The site on addiction module toxin RelE poses a problem of mixed chemistry. Nonpolar and aromatic side chains from its helices and N-terminal strand lie among many lysines and glutamates, so a binder has to cover the greasy surface while leaving each nearby charge either paired or in water. The binder here is a nanobody of 122 residues.

Target sequence: MYEAVFSNEFKKQLKKLKKKDKSMYERLEKKIKNILIEPSHFKHLRNVLKDEQRTQLGPFVLRFKVSENRIYFITFRHHDFAY

Starting binder: QVQLVESGGGVVQAGGSLRLSCAASGSYFDVFLMAWYRQAPGNVRRLVAAIFSLTGSTNYEDSVRGRFTISRDNAENTVSLQMNSLKPEDTAIYYCNVNNFNGGPIQDAGSWGQGTQVTVSS

Predicted complex (target, then binder):
Amino acid sequence: MYEAVFSNEFKKQLKKLKKKDKSMYERLEKKIKNILIEPSHFKHLRNVLKDEQRTQLGPFVLRFKVSENRIYFITFRHHDFAY
Amino acid sequence: QVQLVESGGGVVQAGGSLRLSCAASGSYFDVFLMAWYRQAPGNVRRLVAAIFSLTGSTNYEDSVRGRFTISRDNAENTVSLQMNSLKPEDTAIYYCNVNNFNGGPIQDAGSWGQGTQVTVSS
């Protein structure tokens, strides 16, 4: 299992989600676990220009980056942010 | 701003048991993930066991499966590793690590303590 690193923004989003949508938080926790155990399964999602990976969880997009023995979790945001 | 203090290491004979503890202090506390790592001489630090805060879901390295148990005590802000049926290959420095989301400073990879030495003699 890789070492997890959370951005400040990601930490705030986790805290908000835990209070407001426990079901989605539980799904996100499972997704994070799966990414940490076998990040190669998610390699096809990599944007080569930004060296980041994205995956969807319902209406949300999880952004993360794999670097050596660490995975950086960057944001978890609603897909449609036109406002 | 979380300080981690590992304790409970020592020298034991093969087949013996130890219980490691990790006390988290300082700026507090929505912990997402707690883990124990170990590092043998000349090797990289590797995961031993992890526990997720919401579900209590655990993950173990295959070599410790059925022998080690990670547990959490929220009242004392501690995470523990019960190590049974110890083998010489379990000899290492053991480190704890936590990920939190309380809105304080980022807990970077540098949030490691000094570790606690475990030595298993044959």

All structures and outcomes described here come from computation, not from experiment. Each variant is made from, and compared with, the best design so far, called the reference.

## Variant 1: T55K

Binder T55, in CDR2, rests against target E26 and hydrogen bonds to target E29 through both backbone and side chain. The T55K variant is predicted to bind about as well as the reference, and it is not kept. The lysine cannot be placed reliably. A positive charge near these glutamates might make up for the lost hydroxyl, but that is an inference.

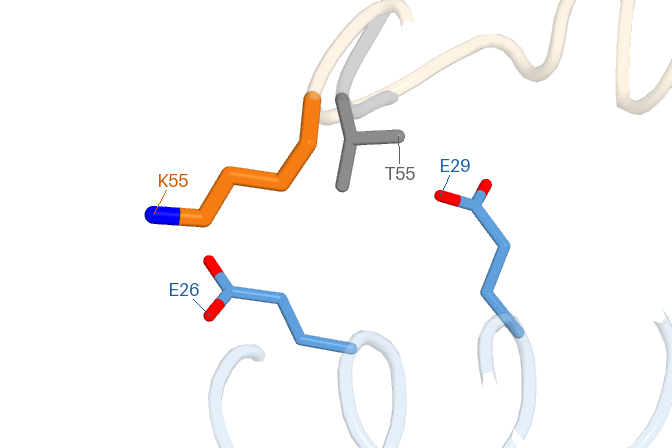
T55K beside target E26 and E29, with the old side chain in gray, the new one in orange and target residues in blue. Here and below, any dashes link polar atoms that lie close in one sampled model; some don't hold up in repeat predictions, and the text doesn't count them.

## Variant 2: L33H

Binder L33, in CDR1, only grazes target M1 and L36. Computationally, the binder carrying L33H binds less favorably than the reference, so leucine stays. The histidine's contacts are uncertain, though a polar ring plausibly suits these nonpolar neighbors less well.

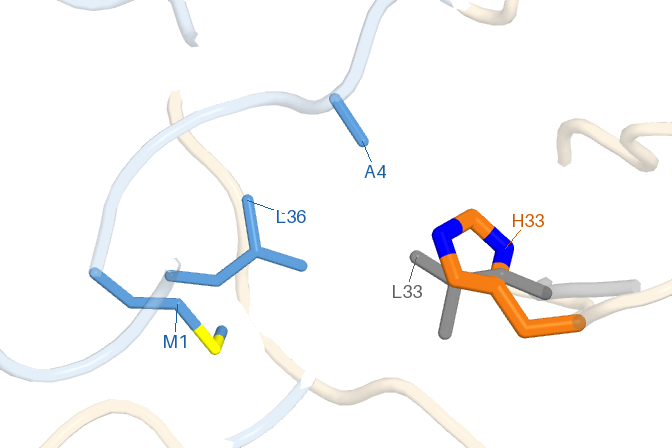
L33H with target M1, A4 and L36.

## Variant 3: G103L

Binder G103, in CDR3, has no lasting contact with the target. Adding G103L is expected to make binding tighter, and this variant becomes the reference. The leucine lies against target N8 and K12, and backbone hydrogen bonds appear from binder N102 to target K11 and from binder G104 to target N8. Leucine probably both adds buried surface and steadies a flexible loop against the helix.

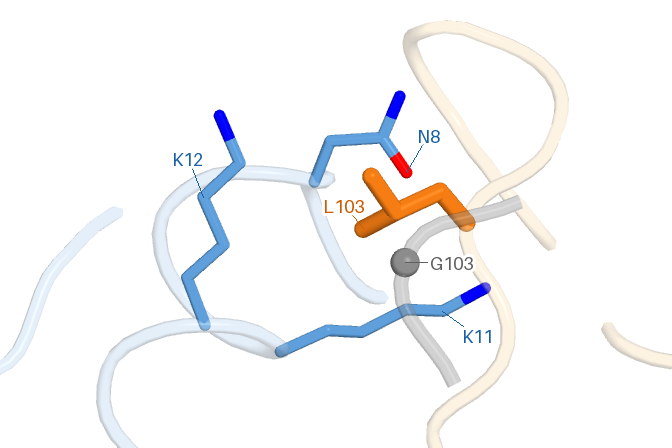
G103L with target N8, K11 and K12.

## Variant 4: T55H

In the reference, binder T55 touches target E26 and E29 and keeps its hydrogen bonds to E29. Introducing T55H produces a predicted loss in binding, and it is dropped. No dependable geometry emerges. Histidine may lose the hydroxyl's hydrogen bond without the flexibility or full charge that could let lysine compensate.

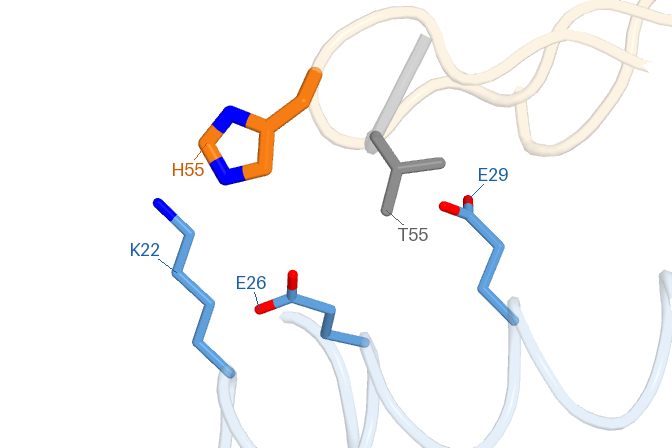
T55H with target K22, E26 and E29.

## Variant 5: F101A

Binder F101, in CDR3, sits against target L14 and Y25. The F101A variant's affinity is estimated to be lower than that of the reference, which stands. The new arrangement is unresolved, but a methyl group is probably too short to cover the nonpolar surface that the ring reaches.

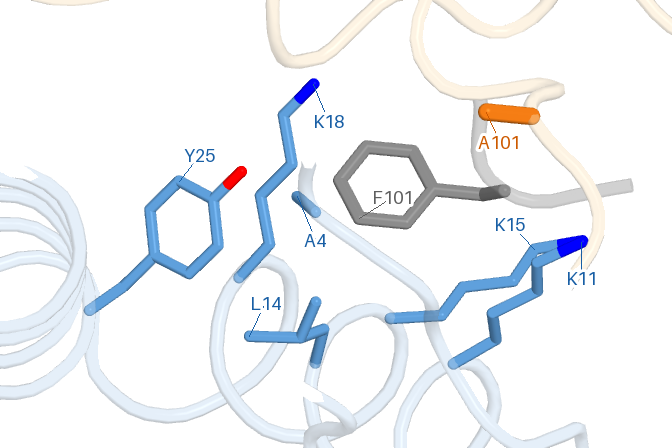
F101A laid onto the reference's pose, with target residues including L14, K15 and Y25.

## Variant 6: F32W

Binder F32, in CDR1, nestles among target F6, L14, Y25, E29 and I32. The F32W variant is predicted to be a much weaker binder than the reference and is set aside. The tryptophan has no trustworthy placement. This largely hydrophobic pocket may fit a phenyl ring too closely to accept the larger indole.

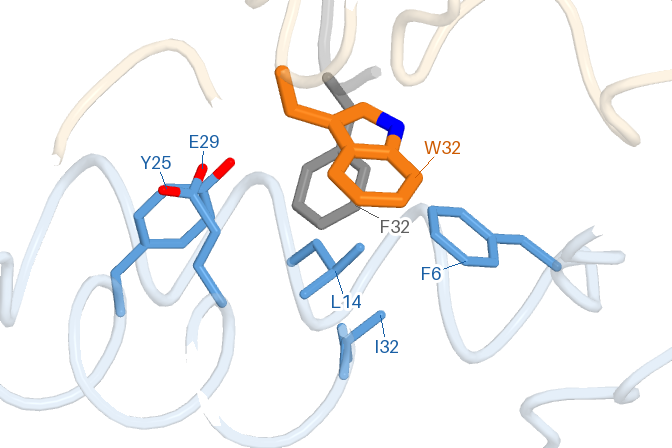
F32W with target F6, L14, Y25, E29 and I32.

## Variant 7: T55Y and A109I

Binder T55 contacts target E26 and hydrogen bonds to E29, while binder A109, in CDR3, brushes target A4, V5 and R70. Computationally, the binder carrying T55Y and A109I binds far less favorably than the reference, and neither is kept. Neither new side chain can be located with confidence. A bulky ring at position 55 would echo the histidine result, but the effects of the two substitutions cannot be separated.

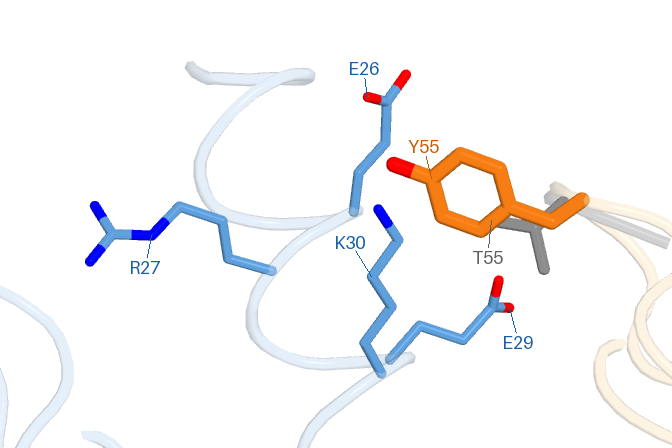
T55Y with target E26, R27, E29 and K30.

## Variant 8: G104P

Binder G104, in CDR3, makes a backbone hydrogen bond to target N8. Adding G104P is expected to weaken binding, so glycine remains. The resulting loop position is uncertain. Proline has no amide hydrogen and restricts backbone angles, and either property could disrupt the bond to N8.

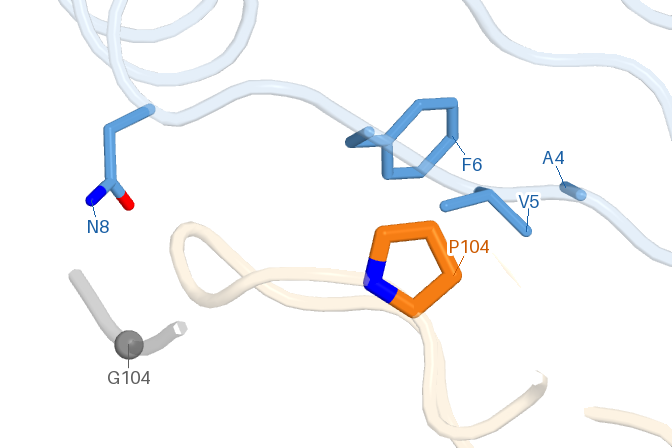
G104P laid onto the reference's pose, with target A4, V5, F6 and N8.

## Variant 9: N99E

Binder N99, in CDR3, lies against target F6. Introduced into the reference, N99E produces a large loss in computed binding and is discarded. Its contacts cannot be assigned, but a longer, charged side chain beside F6 would probably pay heavily for shedding water.

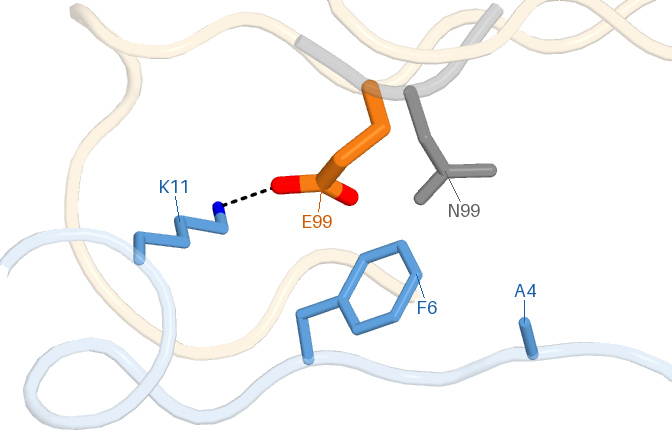
N99E with target A4, F6 and K11.

## Variant 10: Q107D

Binder Q107, in CDR3, leans on target Y72. The Q107D variant's affinity is estimated to be close to that of the reference, which is retained. The shorter aspartate only skims target V5 and Y72. Elsewhere, binder L33, F52 and L54 gain contact with target F6, I32 and K22 respectively, while binder F32 loses its packing with target Y25, E29 and I32. These shifts may roughly cancel.

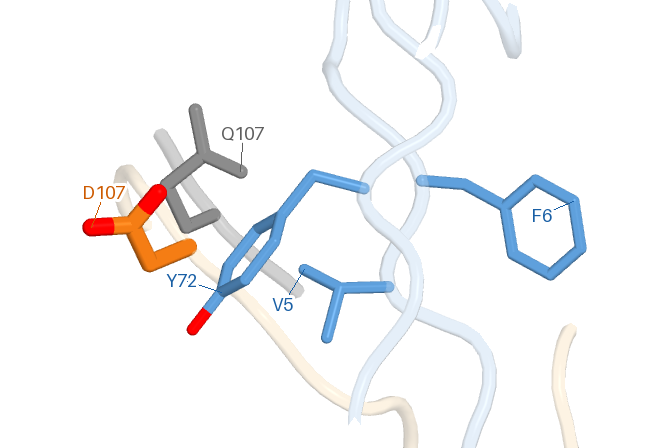
Q107D with target V5, F6 and Y72.

## Variant 11: F32V and F52Y

Binder F32 fills the pocket around target F6, L14 and I32, and binder F52, in CDR2, lies along target E29 and K33. The variant with F32V and F52Y is predicted to be a much weaker binder, and the reference stands. There is no reliable structure to interpret. Valine may underfill the pocket, or the tyrosine hydroxyl may lack room or a partner, and neither is tested alone.

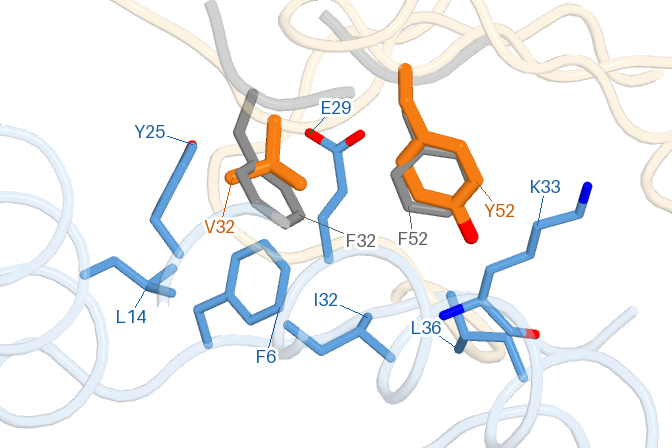
F32V and F52Y laid onto the reference's pose, with target residues including F6, L14, E29, I32 and K33.

## Variant 12: T58G

Binder T58, in CDR2, hydrogen bonds through its backbone to target K33. Computationally, the binder carrying T58G binds far less favorably than the reference, so threonine stays. The new contacts are unknown. Glycine could make the same backbone bond, so that contact alone does not explain the loss. Removing a β-branched residue may loosen the strand that supports CDR2.

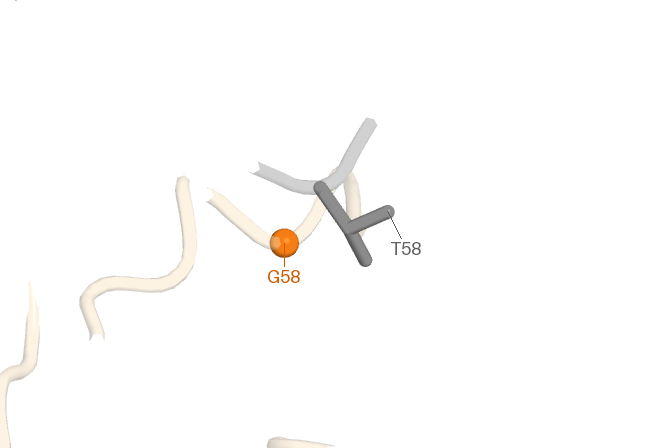
T58G, with no target residue close enough to be drawn.

## Variant 13: S53R

Binder S53, in CDR2, makes only marginal contact with target Y25 and E29. Adding S53R is expected to make binding much weaker, and it is not adopted. The arginine's position is unsettled. Although E29 offers an opposite charge, there may be too little room for so large a residue within this loop.

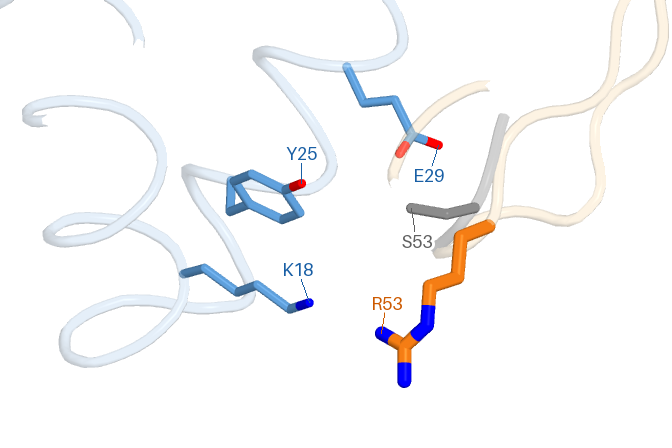
S53R laid onto the reference's pose, with target K18, Y25 and E29.

## Variant 14: L54F and A109E

Binder L54, in CDR2, rests on target Y25 and E26 and makes a backbone hydrogen bond to E29, while binder A109 scarcely reaches target A4, V5 and R70. Introduced together, L54F and A109E produce a large predicted gain in binding, and both enter the reference. F54 keeps the leucine's contacts and extends to target K22, and E109 forms a salt bridge with target R70. Broader coverage of the helix and the new charge pair could each contribute, in unknown shares.

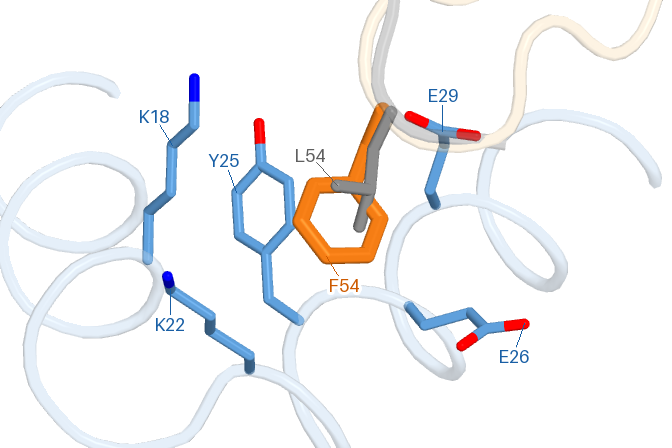
L54F with target K18, K22, Y25, E26 and E29.

## Variant 15: N99D

In this reference, binder N99 touches target F6 and hydrogen bonds to the backbone of target A4. The N99D variant's affinity is estimated to be far lower than that of the reference, so asparagine stays. The aspartate cannot be positioned with certainty. It is nearly the same size as asparagine, so this result and N99E together suggest that the trouble is negative charge or the loss of the amide donor, more than length.

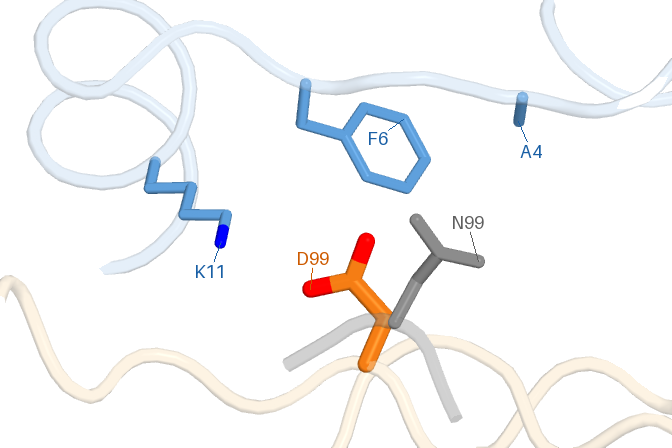
N99D with target A4, F6 and K11.

## Variant 16: F101L

Binder F101 now contacts target L14, K15 and Y25. The F101L variant is predicted to be a stronger binder and becomes the reference. Leucine keeps L14 and K15 but gives up Y25, so the contacts alone do not explain the gain. Taken with F101A, the result suggests that this position needs nonpolar bulk and accommodates a branched chain more easily than a ring.

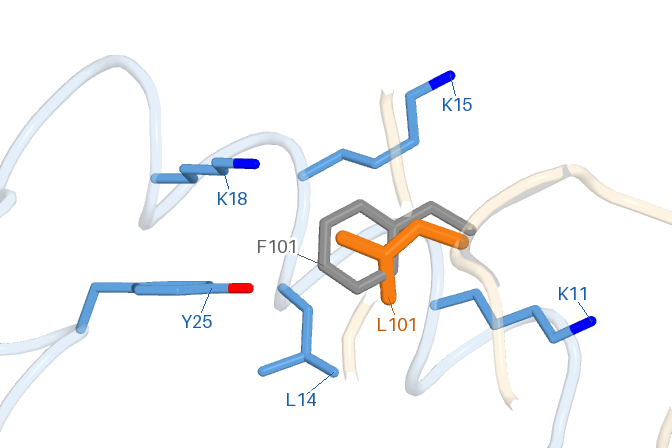
F101L with target K11, L14, K15, K18 and Y25.

## Variant 17: S57K and T58F

Binder S57 and T58, in CDR2, both hydrogen bond to target K33, the latter through its backbone. Computationally, the binder carrying S57K and T58F binds far less favorably than the reference, and neither is kept. Both bonds disappear: K57 merely grazes target K30 and K33, and F58 hardly meets K33, although binder N99 gains packing against target A4. The lost bonds and repulsion between lysines are plausible causes, but neither substitution is isolated.

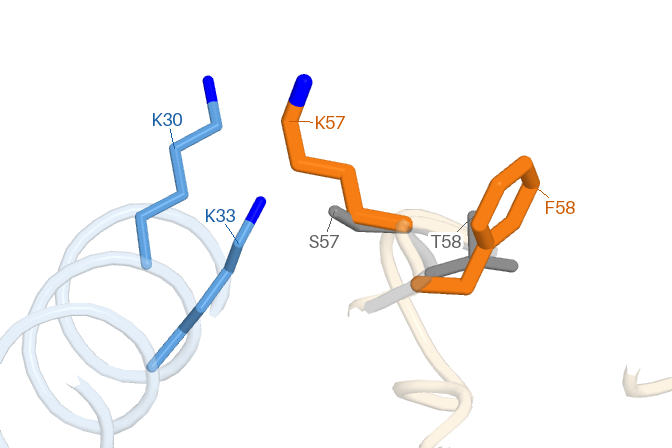
S57K and T58F with target K30 and K33.

## The resulting design

The best design overall carries L54F, F101L, G103L and A109E. It is predicted to bind far better than the starting binder, and its interface is modelled with moderate confidence.

Final binder: QVQLVESGGGVVQAGGSLRLSCAASGSYFDVFLMAWYRQAPGNVRRLVAAIFSFTGSTNYEDSVRGRFTISRDNAENTVSLQMNSLKPEDTAIYYCNVNNLNLGPIQDEGSWGQGTQVTVSS

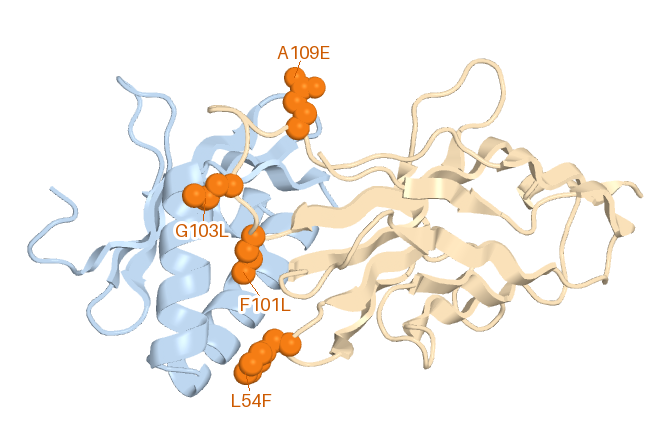
The whole final complex, with the target in pale blue, the binder in pale orange and the side chains that differ from the start as orange spheres.

## What this target wants

The predictions favor nonpolar side chains of closely matched size. Binder F32 occupies the pocket formed by target F6, L14, Y25, E29 and I32. Leucine suits binder position 101, against target L14 and K15, and position 103, against target N8 and K12. Binder L47, A50, F52 and N59 gather around target M1, though none is varied on its own. Phenylalanine at 54 and glutamate at 109 are favored as a pair, but the salt bridge to target R70 is not among the final model's contacts and should be treated as tentative.

Around that core, the predictions favor compact, neutral residues that preserve hydrogen bonds: binder N99 to the backbone of target A4, T55 to target E29, S57 and T58 to target K33, and the backbones of N102 and G104 to target K11 and N8. In the final model, binder R45 and D108 also form salt bridges with target E3 and K11 respectively, though their value is untested. Lysine at 55 and aspartate at 107 appear tolerated without benefit.

On the binder, the predictions disfavor tryptophan at 32, histidine at 33 or 55, arginine at 53, glycine at 58, either acid at 99, alanine at 101 and proline at 104. They also disfavor three combinations: F32V with F52Y, T55Y with A109I, and S57K with T58F.